Biochemist: The target is the DUF3836 domain-containing protein from Bacteroidales, and the binder is a 70-residue minibinder.
Target sequence: MKRSVLKSGLAAAMATVMMSCTTAAHAQTTGNTKYIYCQDDTNTTVYTLNEDGKTLTRKVKYEYKRNETGQVIEKKAYRWDACREIWKPAYLLTVTPGISETKLSYTEWNAKKSAFNDNKQETIYREDCNTNLLADTQNKK
Starting binder, our first reference: EIRIPFRLLPDGRLRVTVETDSSTQTQDHPPSDRLTAVLVSAFDGDREILFVVFFRRLPDGRVEVSVYRL

The two are predicted to dock like this:
């Protein structure tokens, strides 16, 4: 990671950093919040660009786990709690690869229990079928 | 509006680009002849929208890609 001054180098080329931080701003005039993504091997941290155009505020962080073949099997999301200055868990996505199908499971963090909820949203994808996937993307019925 | 264009790089990697009005992010993934899932998040304003991108390299060298919004 290069620790040189990024401010002057980022404005023209998106980012001077190859893997540490990816910056993109398509239009300053939209009035929308601008987001900056900083990625490493296992984490992505997302910041908002403050109105001063110079400082960043933490927004979300994603942690990824991979199996032995390098496939992503888990994504855990955190939201920044600015008052407590901590990353609070938000949701968990789990990928179960199979021979002819892949299962995605989604659950949200329960702050009262300090655990992810037991009720999960599950969707099964079968890519080699002519089957319409609309039926396979539903929550538990 | 969120766009997720794909590009097959000369070395065989799949480049997935996620474009919004407020950001662009890029992920490069190694070639795989097994169906592979890529988990993507993007923001529409303050709203996070989740996608899964499935891809697989076919025997003829093409890459099959599917995108689903979660």
């Amino acid at each position: 990671m290069k620790r040189s001054v990024l401010k002057s180098g980022l404005a023209a080329a998106m980012a001077t950093v190859m893997m540490s931080c990816t910056t993109a701003a398509h239009a300053q005039t939209t009035g929308n919040t601008k987001y900056i993504y900083c990625q490493d091997d296992t984490n992505t941290t997302v910041y908002t660009l403050n109105e001063d155009g110079k400082t960043l505020t933490r927004k979300v962080k994603y942690e990824y786990k991979r199996n032995e073949t390098g496939q992503v099997i888990e994504k855990k999301a955190y939201r920044w709690d600015a008052c407590r200055e901590i990353w609070k868990p938000a949701y968990l996505l789990t990928v179960t690869p199979g021979i002819s199908e892949t299962k995605l499971s989604y659950t949200e963090w329960n702050a009262k229990k300090s655990a992810f909820n037991d009720n999960k949203q599950e969707t099964i994808y079968r890519e080699d079928c002519n089957t319409n996937l609309l039926a396979d993307t539903q929550n538990k019925k | 509006e969120i766009r997720i264009p794909f590009r097959l790089l000369p070395d065989g990697r799949l480049r997935v680009t996620v474009e919004t009005d407020s950001s662009t992010q890029t992920q490069d993934h190694p070639p795989s002849d097994r169906l592979t899932a890529v988990l993507v998040s993007a923001f529409d304003g303050d709203r996070e929208i989740l996608f899964v991108v499935f891809f697989r390299r076919l025997p003829d060298g093409r890459v099959e890609v599917s995108v689903y919004r979660l």
Every structure here is computed, and every effect on binding is a prediction read from those models, not a measurement. First mutant: T20->E, on the binder's second strand. Is T20->E an upgrade?

Structural biologist: No, a downgrade, and a large one by prediction. The reference stays as it is. T20 has no steady contact with the target, so no direct partner is lost. With E20, though, the model can't settle on a trustworthy way for the two proteins to dock, which leaves no new contacts to interpret. Perhaps a longer, negatively charged side chain is poorly tolerated here, but that is only an inference.

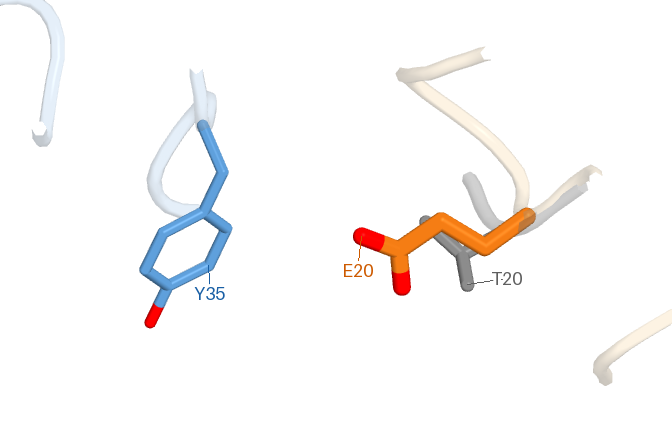
Close-up of T20->E laid onto the earlier pose, with the old side chain in gray, the new one in orange and the target's Y35 in blue. Throughout, dashed lines are the polar contacts of just the one model drawn; only those that persist from model to model count as bonds in the text.

Biochemist: Next is L50->F, on the binder's fifth strand. What happens to binding in the L50->F variant?

Structural biologist: It likely stays put, so the reference is unchanged. L50 packs against the target's Y91 and Y106; F50 keeps Y91 but exchanges Y106 for L93. One greasy side chain replaces another, which may be why little changes overall. The pose also shifts, and binder residues S41 and L70 swap some of their contacts.

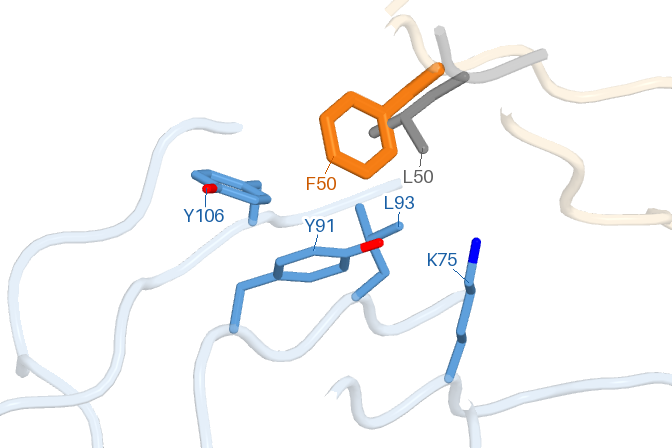
Close-up of L50->F with the target's K75, Y91, L93 and Y106.

Biochemist: Same position, different chemistry: L50->N. I was wondering whether you might tell me if the L50->N change makes this binder a weaker binder of the target.

Structural biologist: Not weaker; stronger, in fact, according to the prediction. L50->N is carried forward as the new reference. The leucine's packing on Y91 and Y106 gives way to hydrogen bonds from N50 to the target's K75 and Y91. Both partners carry polar groups, so a polar amide plausibly suits them better than a hydrocarbon side chain does.

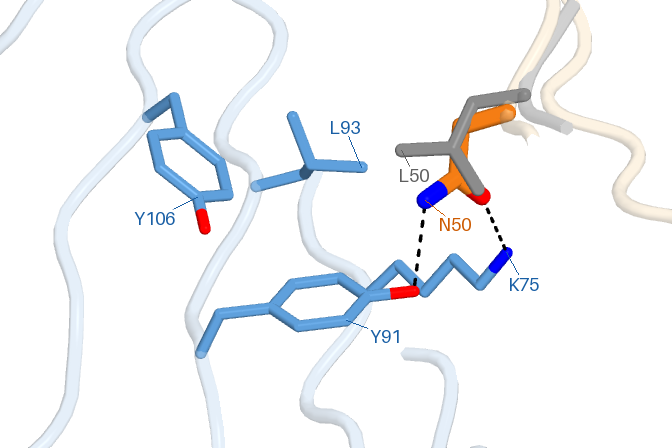
Close-up of L50->N with the target's K75, Y91, L93 and Y106.

Biochemist: On to the loop just before the binder's third strand, with S22->Q. Is S22->Q an upgrade?

Structural biologist: Yes, a predicted upgrade, and it joins L50->N in the new reference. S22 makes only a backbone-to-backbone hydrogen bond with the target's Y35. Q22 keeps that bond, packs against N32, T33 and Y35, and adds a side-chain hydrogen bond to the backbone of T33. The likely reason is reach: glutamine is longer than serine and still polar.

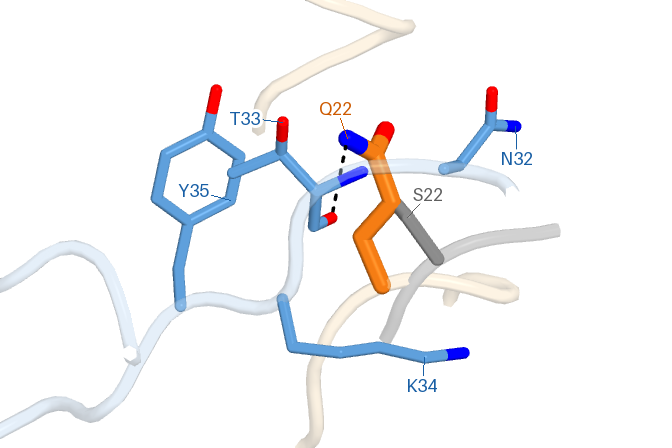
Close-up of S22->Q with the target's N32, T33, K34 and Y35.

Biochemist: Now an aromatic ring at that position: Q22->F. What happens to binding in the Q22->F variant?

Structural biologist: It likely goes down, and by a lot, so Q22 stays in the reference. F22 packs only on the target's K34. The contacts with N32, T33 and Y35 are gone, including both hydrogen bonds. Nearby, D21 loses its backbone hydrogen bond to K34, and Q25 loses its bond to Y37. Phenylalanine's side chain cannot hydrogen-bond as glutamine's does, which probably contributes.

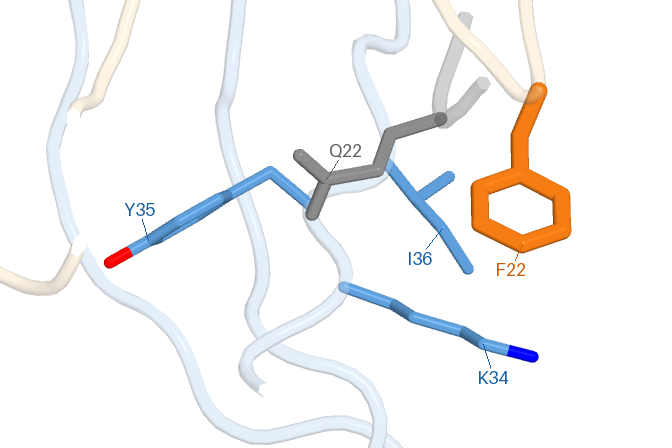
Close-up of Q22->F, with the old binder laid onto the new pose and the target's K34, Y35 and I36 drawn.

Biochemist: S66->N is on the sixth strand. I was wondering whether you might tell me if the S66->N change makes this binder a weaker binder of the target.

Structural biologist: Not weaker, just equivalent, as far as the models can tell. The reference doesn't change. Neither S66 nor N66 holds a steady contact with the target, and both are small and polar. A neutral prediction fits that, even though the pose moves a little.

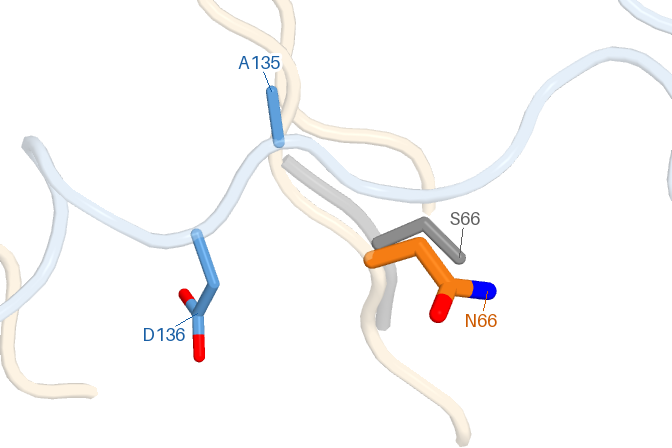
Close-up of S66->N with the target's A135 and D136.

Biochemist: Then the binder's last residue, with L70->Y. Is L70->Y an upgrade?

Structural biologist: No, a downgrade, and a large one in the predictions, so L70 is kept. L70 packs on the target's L93 and L104. Y70 keeps L93, loses L104, and picks up Y91, Y106 and a hydrogen bond to K75. On paper that looks richer, so the local contacts don't explain the drop. The binder does dock differently, however, and tyrosine's extra bulk may be part of the cause.

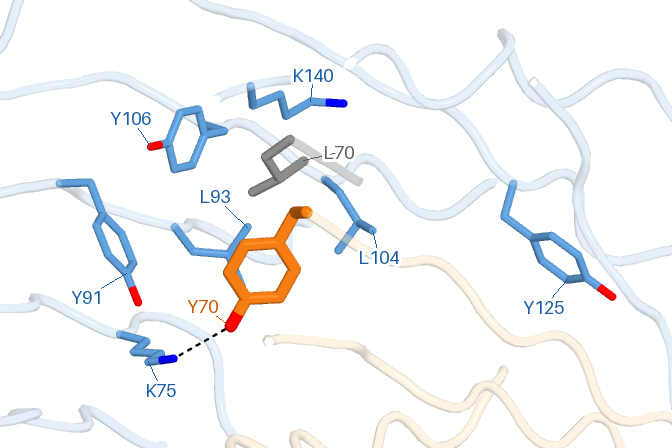
Close-up of L70->Y with target residues including K75, Y91, L93, L104 and Y106.

Biochemist: Back to the fifth strand for F54->L. What happens to binding in the F54->L variant?

Structural biologist: It likely goes down, again by a wide margin, and the reference keeps F54. Both side chains pack on the target's T102 and Y125, so the list of partners doesn't account for the loss. Leucine has no aromatic ring, and it may fill this spot less well. Elsewhere, S23 no longer packs on Y35 and N50 loses its bond to K75, while P30, S32 and R34 gain contacts.

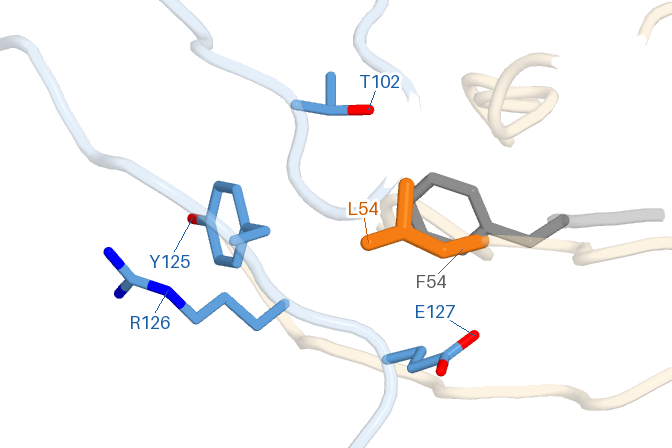
Close-up of F54->L with the target's T102, Y125, R126 and E127.

Biochemist: Position 22 again, this time keeping the amide but shortening the side chain: Q22->N. I was wondering whether you might tell me if the Q22->N change makes this binder a weaker binder of the target.

Structural biologist: Yes, a weaker binder by prediction, though the fall is smaller than with Q22->F. The reference retains Q22. N22 still packs on the target's T33 and keeps the backbone pairing with Y35. It loses the packing on N32 and Y35 and the side-chain hydrogen bond to T33's backbone. Asparagine has the same amide on a shorter chain, so lost reach is a reasonable explanation.

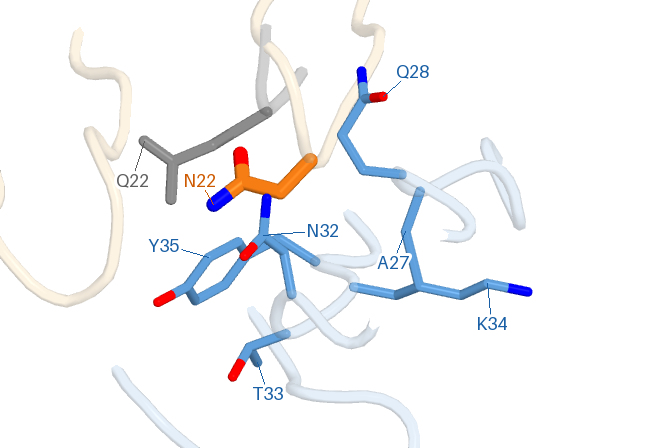
Close-up of Q22->N with target residues including N32, T33, K34 and Y35.

Biochemist: And a branched hydrocarbon there, Q22->I. Is Q22->I an upgrade?

Structural biologist: No, a downgrade, and the predicted loss is large. Q22 remains in the reference. The model finds no dependable docked arrangement for I22, so its contacts can't be compared with those of Q22. Isoleucine has no polar group to replace glutamine's bond to the backbone of T33, which may matter here.

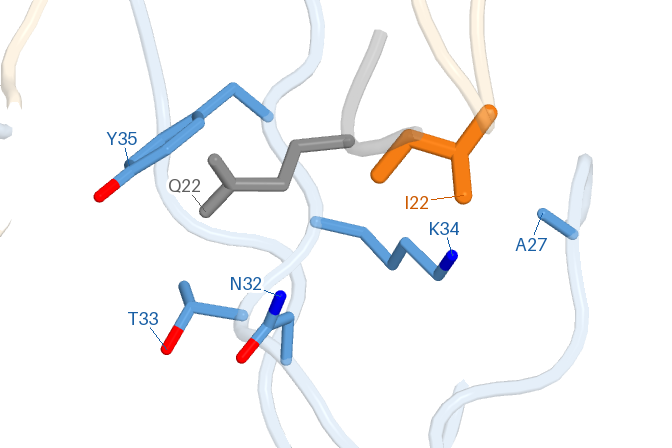
Close-up of Q22->I laid onto the earlier pose, with target residues including N32, T33, K34 and Y35.

Biochemist: L58->Y lies near the end of the fifth strand. What happens to binding in the L58->Y variant?

Structural biologist: It likely goes up, and L58->Y enters the reference alongside L50->N and S22->Q. The reason is unclear, since neither L58 nor Y58 has a steady contact with the target. The changes appear elsewhere: T26 gains a backbone hydrogen bond to Q39, P30 packs on G70, and R34 bonds to the backbone of G98. In exchange, L39 loses L93, S41 loses its bond to Y62, and N50 keeps Y91 but loses K75.

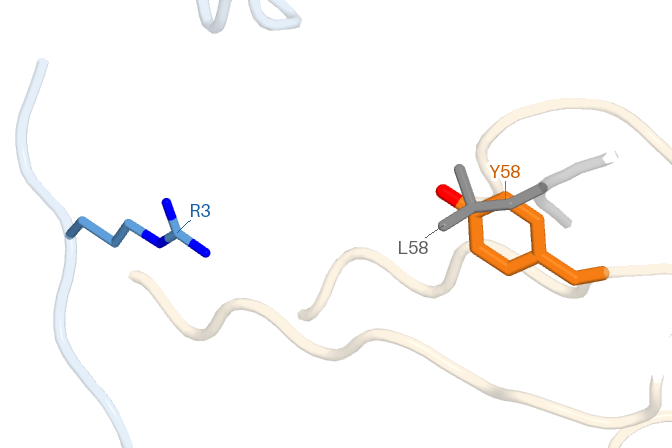
Close-up of L58->Y with the target's R3.

Biochemist: P30 is in a binder loop. For P30->A, I was wondering whether you might tell me if the change makes this binder a weaker binder of the target.

Structural biologist: Yes, a weaker binder, the models suggest, so P30 stays. P30 packs on the target's G70, and A30 touches nothing steadily. Alanine is smaller, which may be enough to lose that contact. R34 also lets go of G98, and S41 loses its backbone bond to Y37. The contacts from L39 to L93, S41 to Y62 and N50 to K75 all return, yet the prediction still falls.

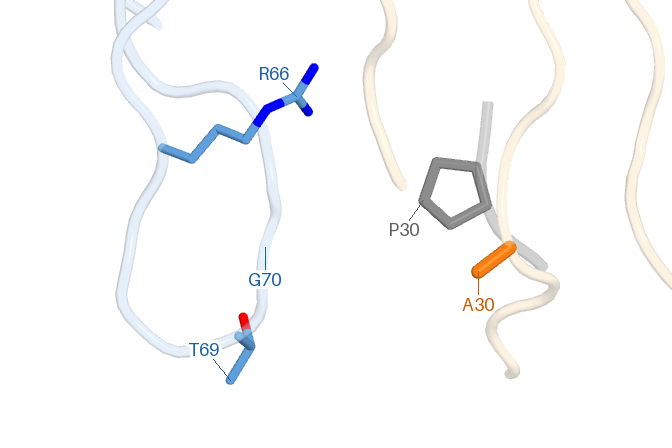
Close-up of P30->A with the target's R66, T69 and G70.

Biochemist: L39->I is a subtle swap on the fourth strand. Is L39->I an upgrade?

Structural biologist: No, a predicted downgrade, and the reference keeps L39. L39 packs on the target's K75 and V95; I39 holds only K75. The two side chains are equally greasy but differ in shape, so shape is the likelier issue. E48 gains a salt bridge with K75, but T26, P30 and R34 lose their contacts with Q39, G70 and G98.

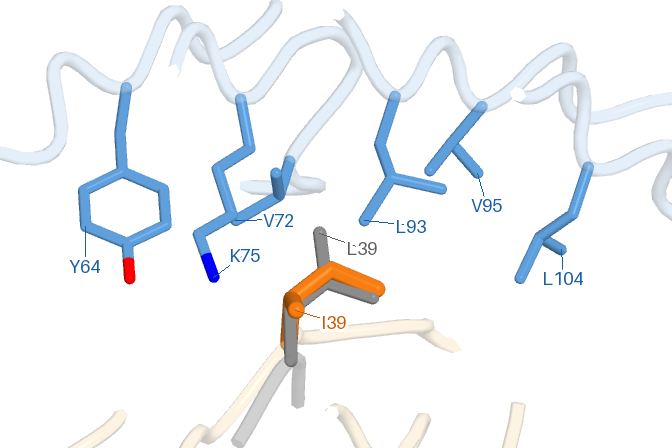
Close-up of L39->I with target residues including K75, L93, V95 and L104.

Biochemist: On the sixth strand, V67->Y. What happens to binding in the V67->Y variant?

Structural biologist: It likely stays put, so V67 remains in the reference. V67 packs on the target's L6, whereas Y67 makes only a marginal contact with R3. Meanwhile the binder's F6 gains packing on A15, which may offset the loss.

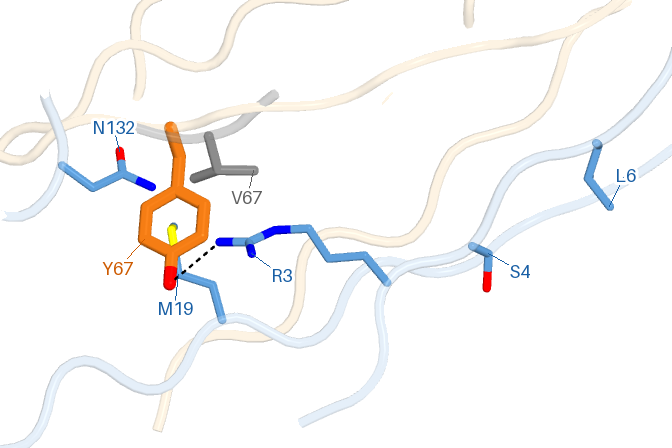
Close-up of V67->Y with target residues including R3, S4, L6 and M19.

Biochemist: Also on that strand is V63->S. I was wondering whether you might tell me if the V63->S change makes this binder a weaker binder of the target.

Structural biologist: Yes, a weaker binder, and by a large predicted margin; V63 is kept. V63 has only a glancing contact with the target's L10, and S63 has none, so direct contact explains little. Swapping a greasy residue for a polar one may disturb the binder itself. T26 and S41 lose backbone bonds to Q39 and Y37, and V52 stops packing on Y125, although N50 regains K75.

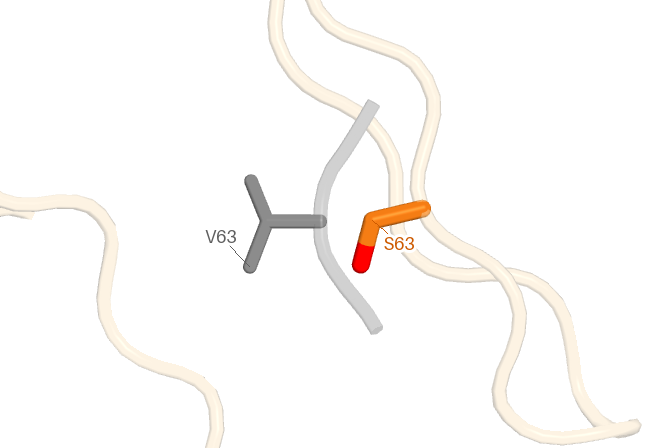
Close-up of V63->S, where no target residue is close enough to be drawn.

Biochemist: Back to the C-terminal residue, with L70->D. Is L70->D an upgrade?

Structural biologist: No, a downgrade, with a large predicted drop, and L70 stays. The model gives no reliable docking for D70, so there are no new contacts to weigh. L70 packs against two leucines, L93 and L104, and a negative charge is a poor match for such greasy neighbors.

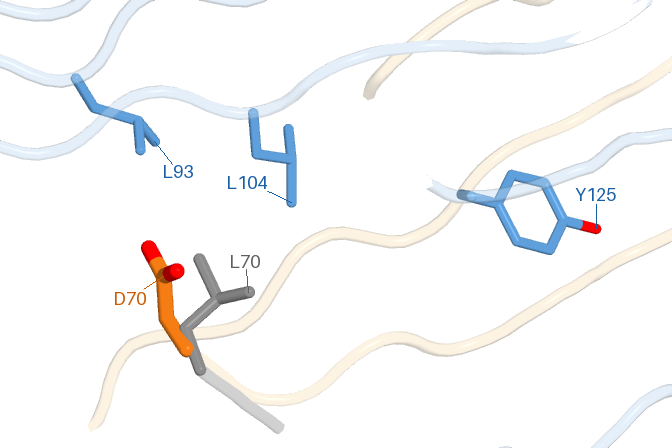
Close-up of L70->D laid onto the earlier pose, with the target's L93, L104 and Y125.

Biochemist: P5->V is in the loop before the first strand. What happens to binding in the P5->V variant?

Structural biologist: It likely goes down, so the reference keeps P5. P5 has no steady target contact, and V5 only grazes T16. The visible losses are farther away: T26 to Q39, R34 to the backbone of G98, and S41 to Y37. N50 regains its bond to K75. Proline is more rigid than valine, so a change in the loop's shape is possible, but the contacts don't prove it.

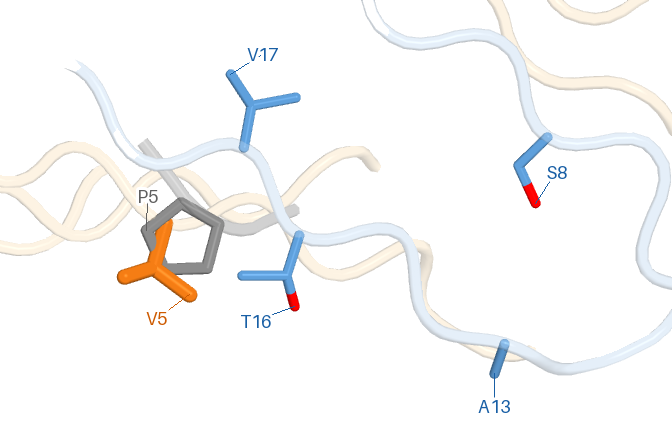
Close-up of P5->V with the target's S8, A13, T16 and V17.

Biochemist: So which design is the overall best?

Structural biologist: The reference carrying L50->N, S22->Q and L58->Y, which is predicted to be far better than the starting binder.
Final sequence: EIRIPFRLLPDGRLRVTVETDQSTQTQDHPPSDRLTAVLVSAFDGDREINFVVFFRRYPDGRVEVSVYRL

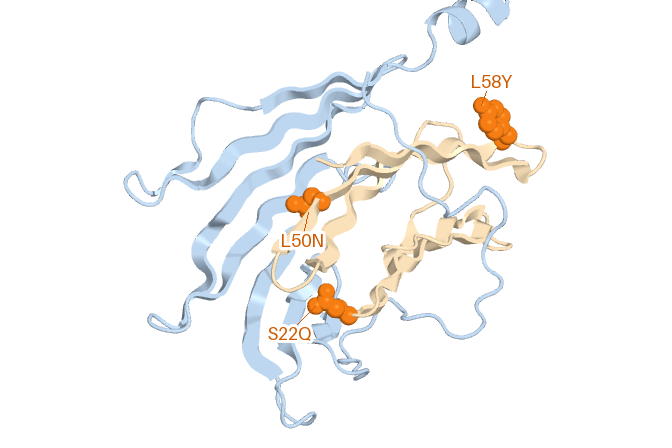
The whole final complex, with the target in pale blue, the binder in pale orange and the side chains that differ from the start as orange spheres.

Biochemist: What does this target want from a binder?

Structural biologist: At position 22, the predictions favor a side chain that is both polar and long enough to reach N32, T33 and Y35. Glutamine does best, asparagine falls short, and phenylalanine and isoleucine do badly. At position 50, beside K75 and Y91, asparagine is favored over leucine or phenylalanine. The bond to Y91 persists in the final model; the one to K75 does not, and its return in several weaker mutants suggests that it isn't decisive.

The greasy contacts are more particular. Leucine is favored at 70, against L93 and L104, over tyrosine or aspartate. Leucine also beats isoleucine at 39, near K75 and V95, and phenylalanine beats leucine at 54, against T102 and Y125. P30 is worth keeping for its contact with G70.

F43, E48 and V52 also make modelled contacts, but no mutation tests them directly. Nor does contact tell the whole story: Y58 helps without touching the target steadily, while changes at T20, P5 and V63 hurt despite little or no direct contact there. So the predictions favor avoiding greasy residues at 22, charge at 70 or 20, and a polar swap at 63.